Target, IDEAL domain-containing protein from Clostridium: MKFMKKEKINKFRINLGAIGREEDKVYIDVEYSDRKDNKVKVGFSIGIYEYGIVSYVVGYEIDVNLDEDIEEVLFDEARRLHENGYFYSALELFYEELDYLETM

Starting nanobody, numbered sequentially along the chain: QVQLVETGGGLVQAGGSLRLSCATSGFRVSLNAVGWYRQAPGKERELVASIFILGITNYADSVKGRFTISRDNAKNTISLEMNSLKPDDTAVYYCNIIKSLFEPPENWGQGTQVTVSS

All structures and binding outcomes here are predictions from modelled interfaces, not measurements.

## Step 1: CDR2, position 56

I to Y at position 56 was predicted to be harmless. The isoleucine had rested against target V58 and Y86; tyrosine kept V58 but exchanged Y86 for Y60. Elsewhere, binder R28 stopped packing against target E97, and binder R45 and P104 left target M4. With no net gain, the starting sequence remained the baseline.

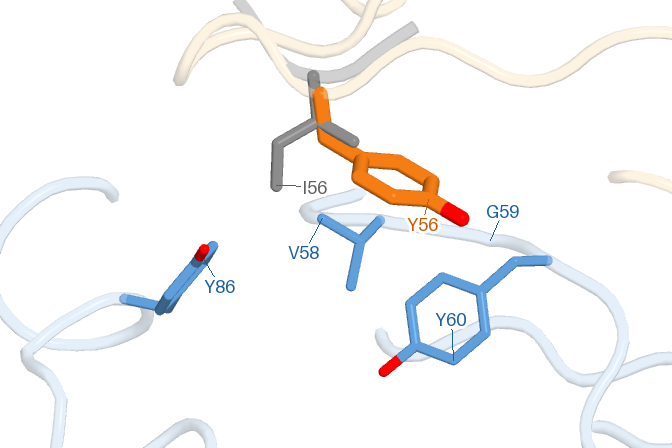
I to Y at position 56 (old side chain gray, new orange), with target V58, G59, Y60 and Y86 in blue. Here and below, any dashes link polar atoms that lie close in one sampled model; the description keeps to bonds found in a majority of the models.

## Step 2: CDR2, position 52

With F to K at position 52, the modelled interface deteriorated. The phenylalanine had lain across target strand residues Y56, V57, V58 and G59, while the lysine variant could not be placed reliably. A positive charge probably suited this largely nonpolar patch poorly.

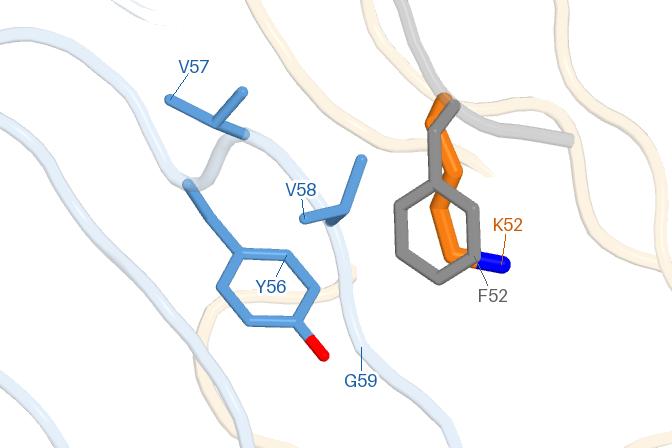
F to K at position 52, with target Y56 through G59.

## Step 3: CDR1, position 33

A to Y at position 33 was predicted to be harmful. Alanine's methyl group had sat against target Y56, and the variant's binding geometry was uncertain. There may have been too little room for a ring.

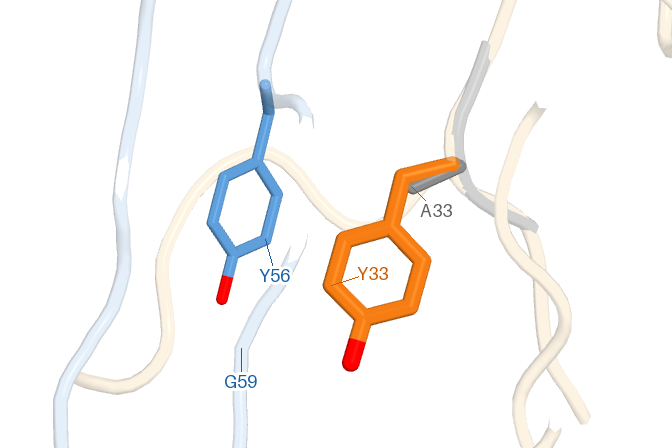
A to Y at position 33, overlaid on the earlier pose, with target Y56 and G59.

## Step 4: CDR1, position 30

S to G at position 30 left the modelled interface about as good as the baseline's. Serine had only grazed target L93, so there was presumably little to lose, although the variant's placement was unreliable.

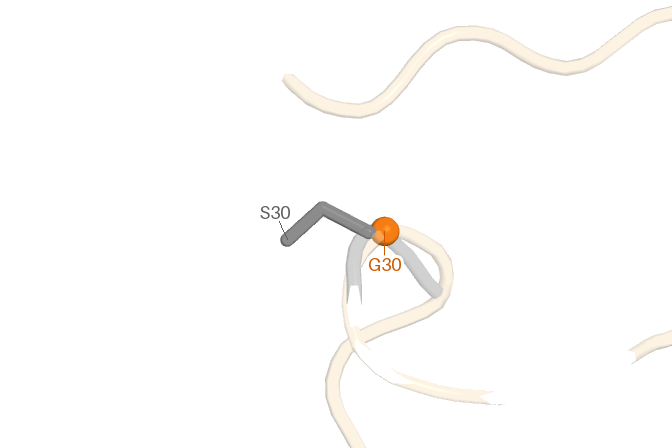
S to G at position 30, with no target residue near enough to show.

## Step 5: CDR1, position 33

The modelled interface deteriorated with A to F at position 33. Alanine's contact with target Y56 gave way to an uncertain arrangement. Phenylalanine lacks tyrosine's hydroxyl, so their shared bulk seemed the likelier problem.

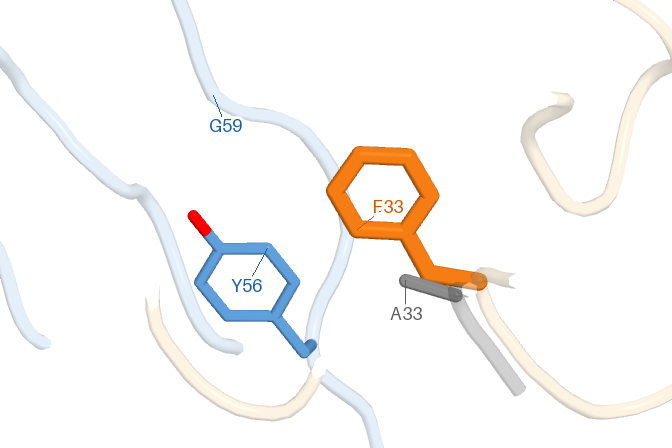
A to F at position 33, with target Y56 and G59.

## Step 6: CDR3, position 99

K to Y at position 99 was predicted to be harmless, but offered no advantage. Lysine had merely brushed target Y56, and without a dependable model of the variant, there was no evidence that the new ring found a partner.

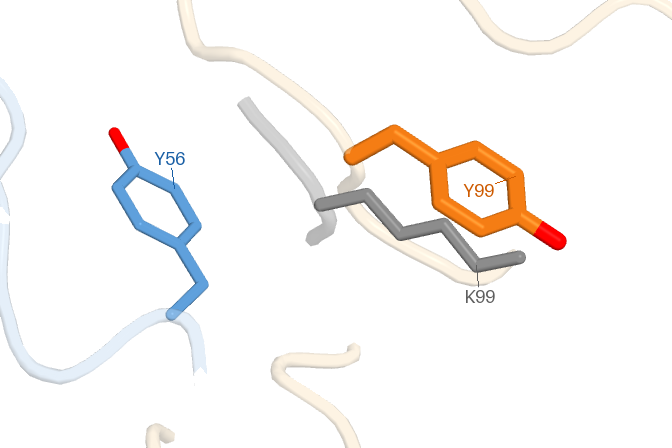
K to Y at position 99, beside target Y56.

## Step 7: CDR3, position 101

L to K at position 101 was predicted to be harmful. Leucine had nestled against target Y56 and G59, whereas lysine yielded no trustworthy pose. Burying a charge in place of a hydrophobic side chain was plausibly costly, and nearby target K41 may have added repulsion.

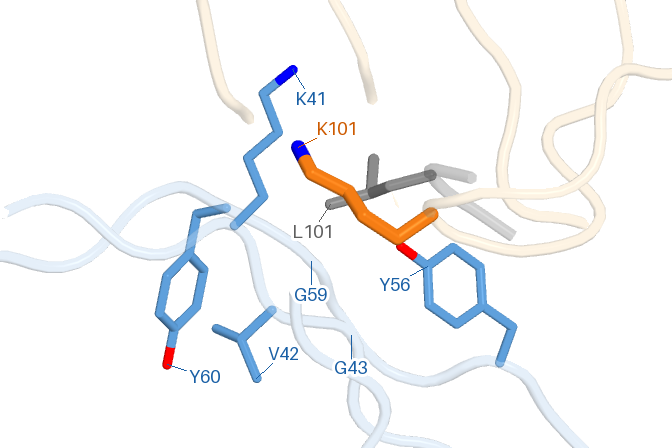
L to K at position 101, with target K41, V42, G43, Y56, G59 and Y60.

## Step 8: CDR2, position 53

I to E at position 53 made little predicted difference. Isoleucine had packed against target helix residues A90 and L93, seemingly an awkward place for a carboxylate. The variant's pose was uncertain, so the contacts could not explain this tolerance.

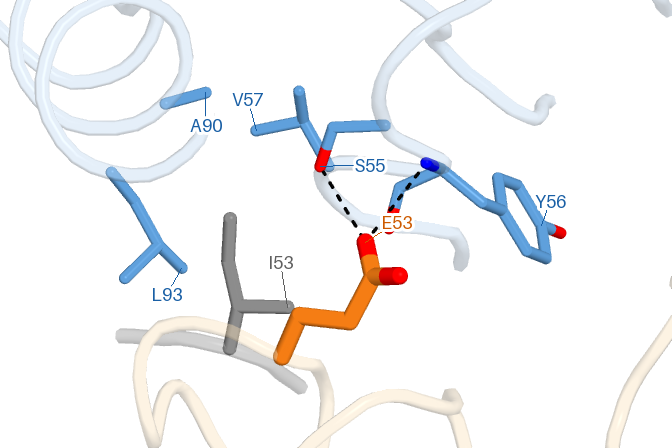
I to E at position 53, with target S55, Y56, V57, A90 and L93.

## Step 9: CDR3, position 100

S to N at position 100 was predicted to be harmless. Serine had hydrogen-bonded to target E31; asparagine only skimmed E31 and Y56, and binder R45 lost contact with target M4. The serine's hydrogen bond therefore appeared dispensable.

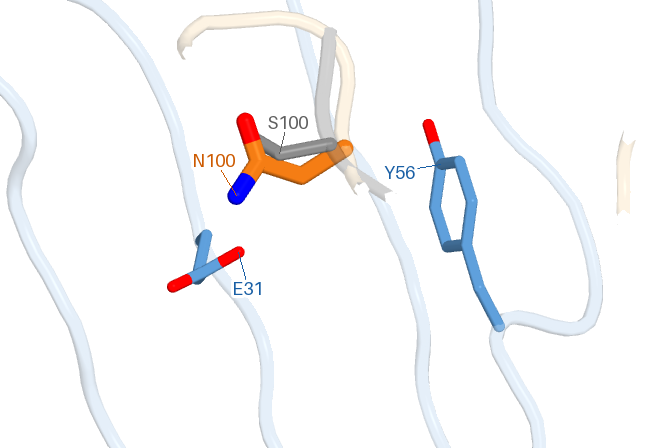
S to N at position 100, with target E31 and Y56.

## Step 10: CDR2, position 52

After F to N at position 52, the modelled interface was roughly level with the baseline's, though the variant's placement was doubtful. Replacing the ring that covered target Y56 through G59 was thus not always costly. Lysine's earlier penalty may have reflected its charge or length.

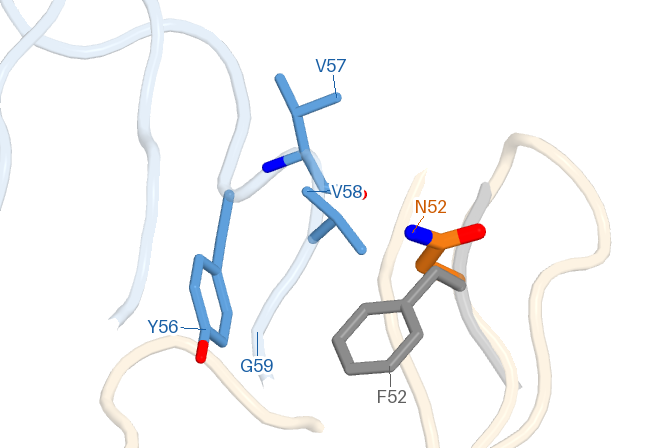
F to N at position 52, overlaid on the earlier pose, with target Y56 through G59.

## Step 11: CDR2, position 54

L to Y at position 54 was predicted to be harmful. Leucine had fitted against Y86 and S89 on the target helix, and no convincing arrangement emerged for tyrosine. Its longer, rigid side chain may have crowded the helix.

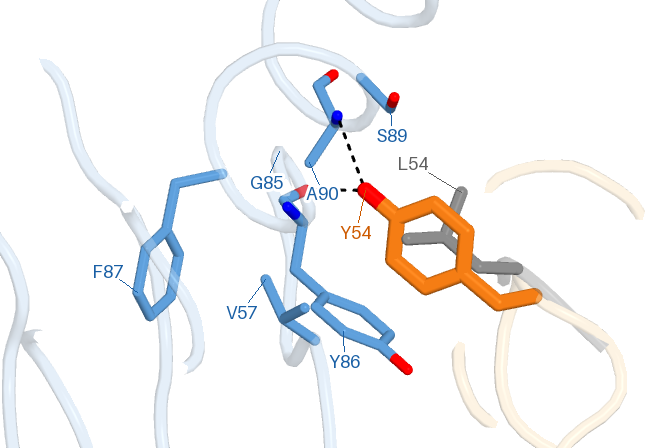
L to Y at position 54, with target V57, G85, Y86, F87, S89 and A90.

## Step 12: CDR3, position 100

With S to W at position 100, the modelled interface deteriorated. The small side chain bonded to target E31 became a large indole, and the pose became uncertain. Since asparagine had been tolerated without that bond, crowding was the more plausible cause.

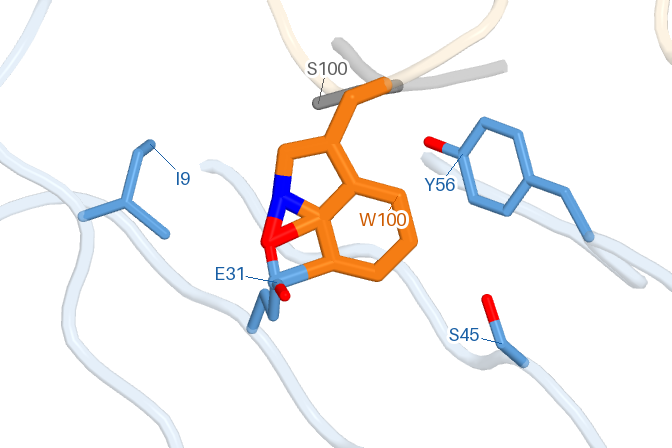
S to W at position 100, with target I9, E31, S45 and Y56.

## Step 13: CDR2, position 53

I to D at position 53 was predicted to be harmless. Instead of packing against target A90 and L93, aspartate hydrogen-bonded to target S55 and the backbone of Y56. Binder L54 picked up target A90, but binder D61 approached the similarly charged target E61. Binder R28 and L31 also lost packing with target E97 and L93, respectively. Gains and losses apparently cancelled, and the baseline stayed.

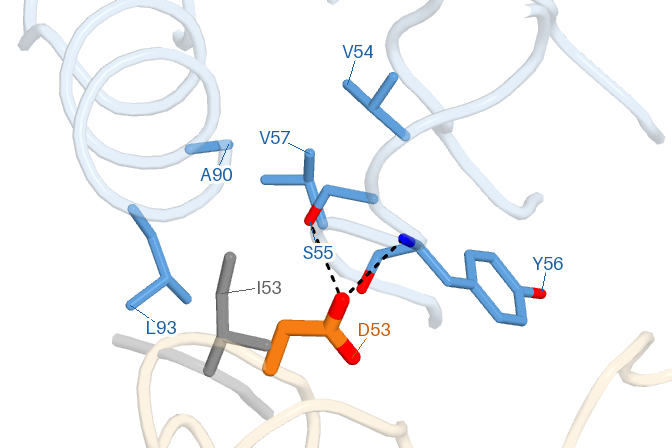
I to D at position 53, with target V54 through V57, A90 and L93.

## Step 14: CDR1, position 33

A to L at position 33 was predicted to be harmful. Where alanine had fitted against target Y56, leucine gave no reliable model. Aromatic and aliphatic replacements had now fared alike, suggesting a limit on size.

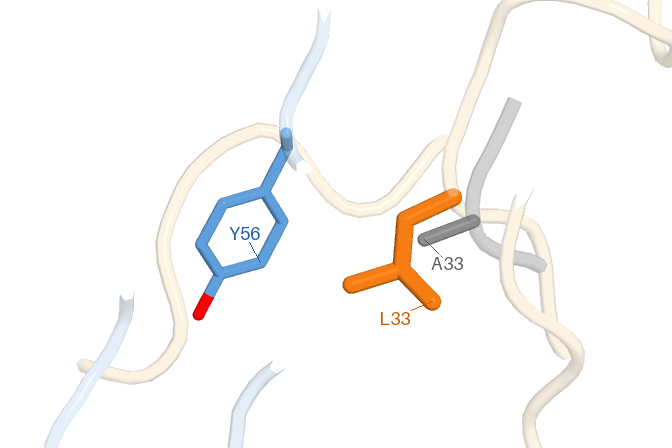
A to L at position 33, beside target Y56.

## Step 15: CDR1, position 31

With L to N at position 31, the modelled interface improved greatly. Leucine had leaned on target L93 and E97; asparagine instead hydrogen-bonded to E97, while binder R45 lost its contact with target M4. An amide donor probably suited the glutamate's carboxylate better than a hydrocarbon did. This variant became the baseline.

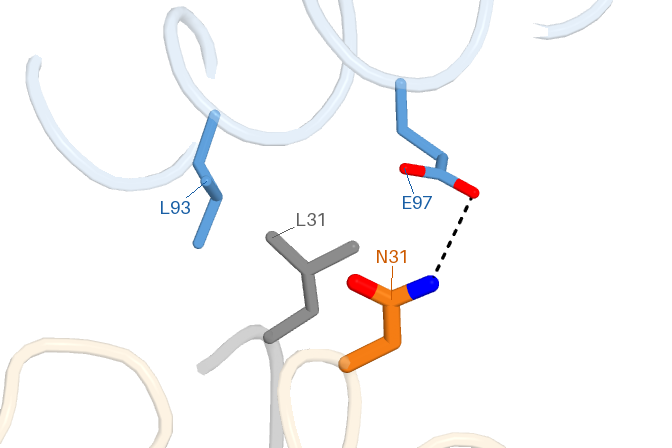
L to N at position 31, with target L93 and E97.

## Step 16: CDR3, position 100

S to G at position 100, added to the N31 baseline, was predicted to be very helpful. Glycine gave up serine's hydrogen bond to target E31, making only glancing contact with E31 and Y56, and the pose shifted. Binder L101 left target Y56 and G59, packed against E31 and Y32, and formed a backbone hydrogen bond to E31. Binder F102 lost target K41.

Glycine's small size and backbone freedom may have let the loop settle differently, consistent with asparagine gaining nothing and tryptophan faring worse. The edit was carried forward.

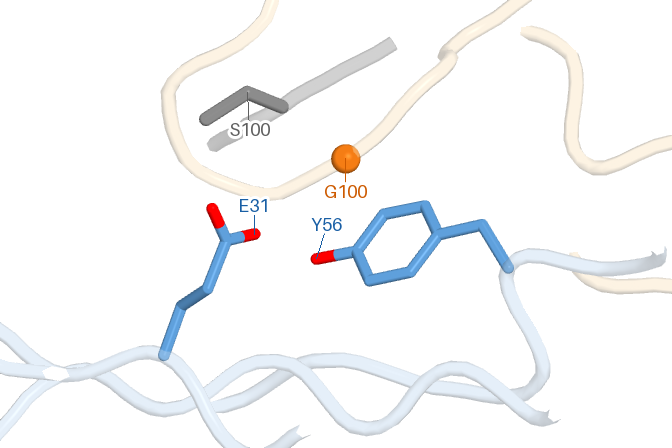
S to G at position 100, with target E31 and Y56.

## Step 17: CDR2, position 56

I to D at position 56, on the baseline carrying N31 and G100, was predicted to be helpful. Aspartate preserved isoleucine's packing against target V58 and Y86 and added a hydrogen bond to Y86. Binder N31 also gained packing against target E97. A short acceptor probably complemented Y86, a contact that tyrosine had lost in step 1. This edit was kept too.

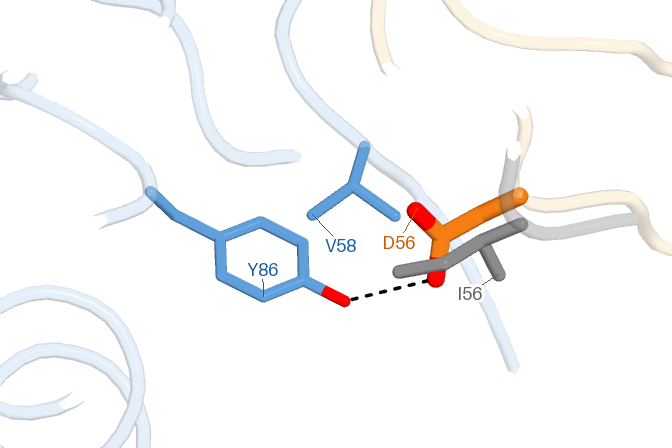
I to D at position 56, with target V58 and Y86.

## The design and the target's preferences

The best design combined L to N at position 31, S to G at position 100 and I to D at position 56. Its interface was modelled with confidence and was predicted to be far better than the starting one.

Final sequence: QVQLVETGGGLVQAGGSLRLSCATSGFRVSNNAVGWYRQAPGKERELVASIFILGDTNYADSVKGRFTISRDNAKNTISLEMNSLKPDDTAVYYCNIIKGLFEPPENWGQGTQVTVSS

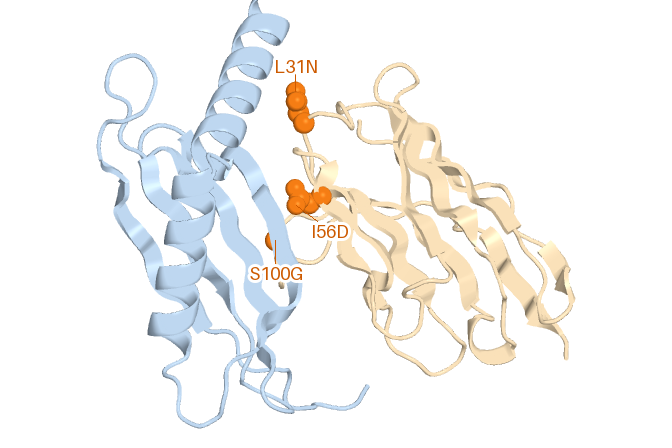
The final complex, with the target pale blue, the binder pale orange and the edited side chains as orange spheres.

The predictions favored polar partners beside a hydrophobic center. Target E97 took a salt bridge from binder R28 and a hydrogen bond from N31, while target Y86 suited a short acceptor, binder D56. In the center, binder F52 covered target Y56 through G59, A33 and I98 met target Y56, and I53 and L54 lay along the helix. In CDR3, glycine at 100 was preferred, with binder L101 and F102 packing around target E31 and Y32.

The models argued against enlarging binder position 33, placing tyrosine at 54 or tryptophan at 100, and introducing lysine at 52 or 101. Asparagine at 52 and acidic residues at 53 appeared tolerable but brought no predicted benefit, and only aspartate among them had a dependable pose.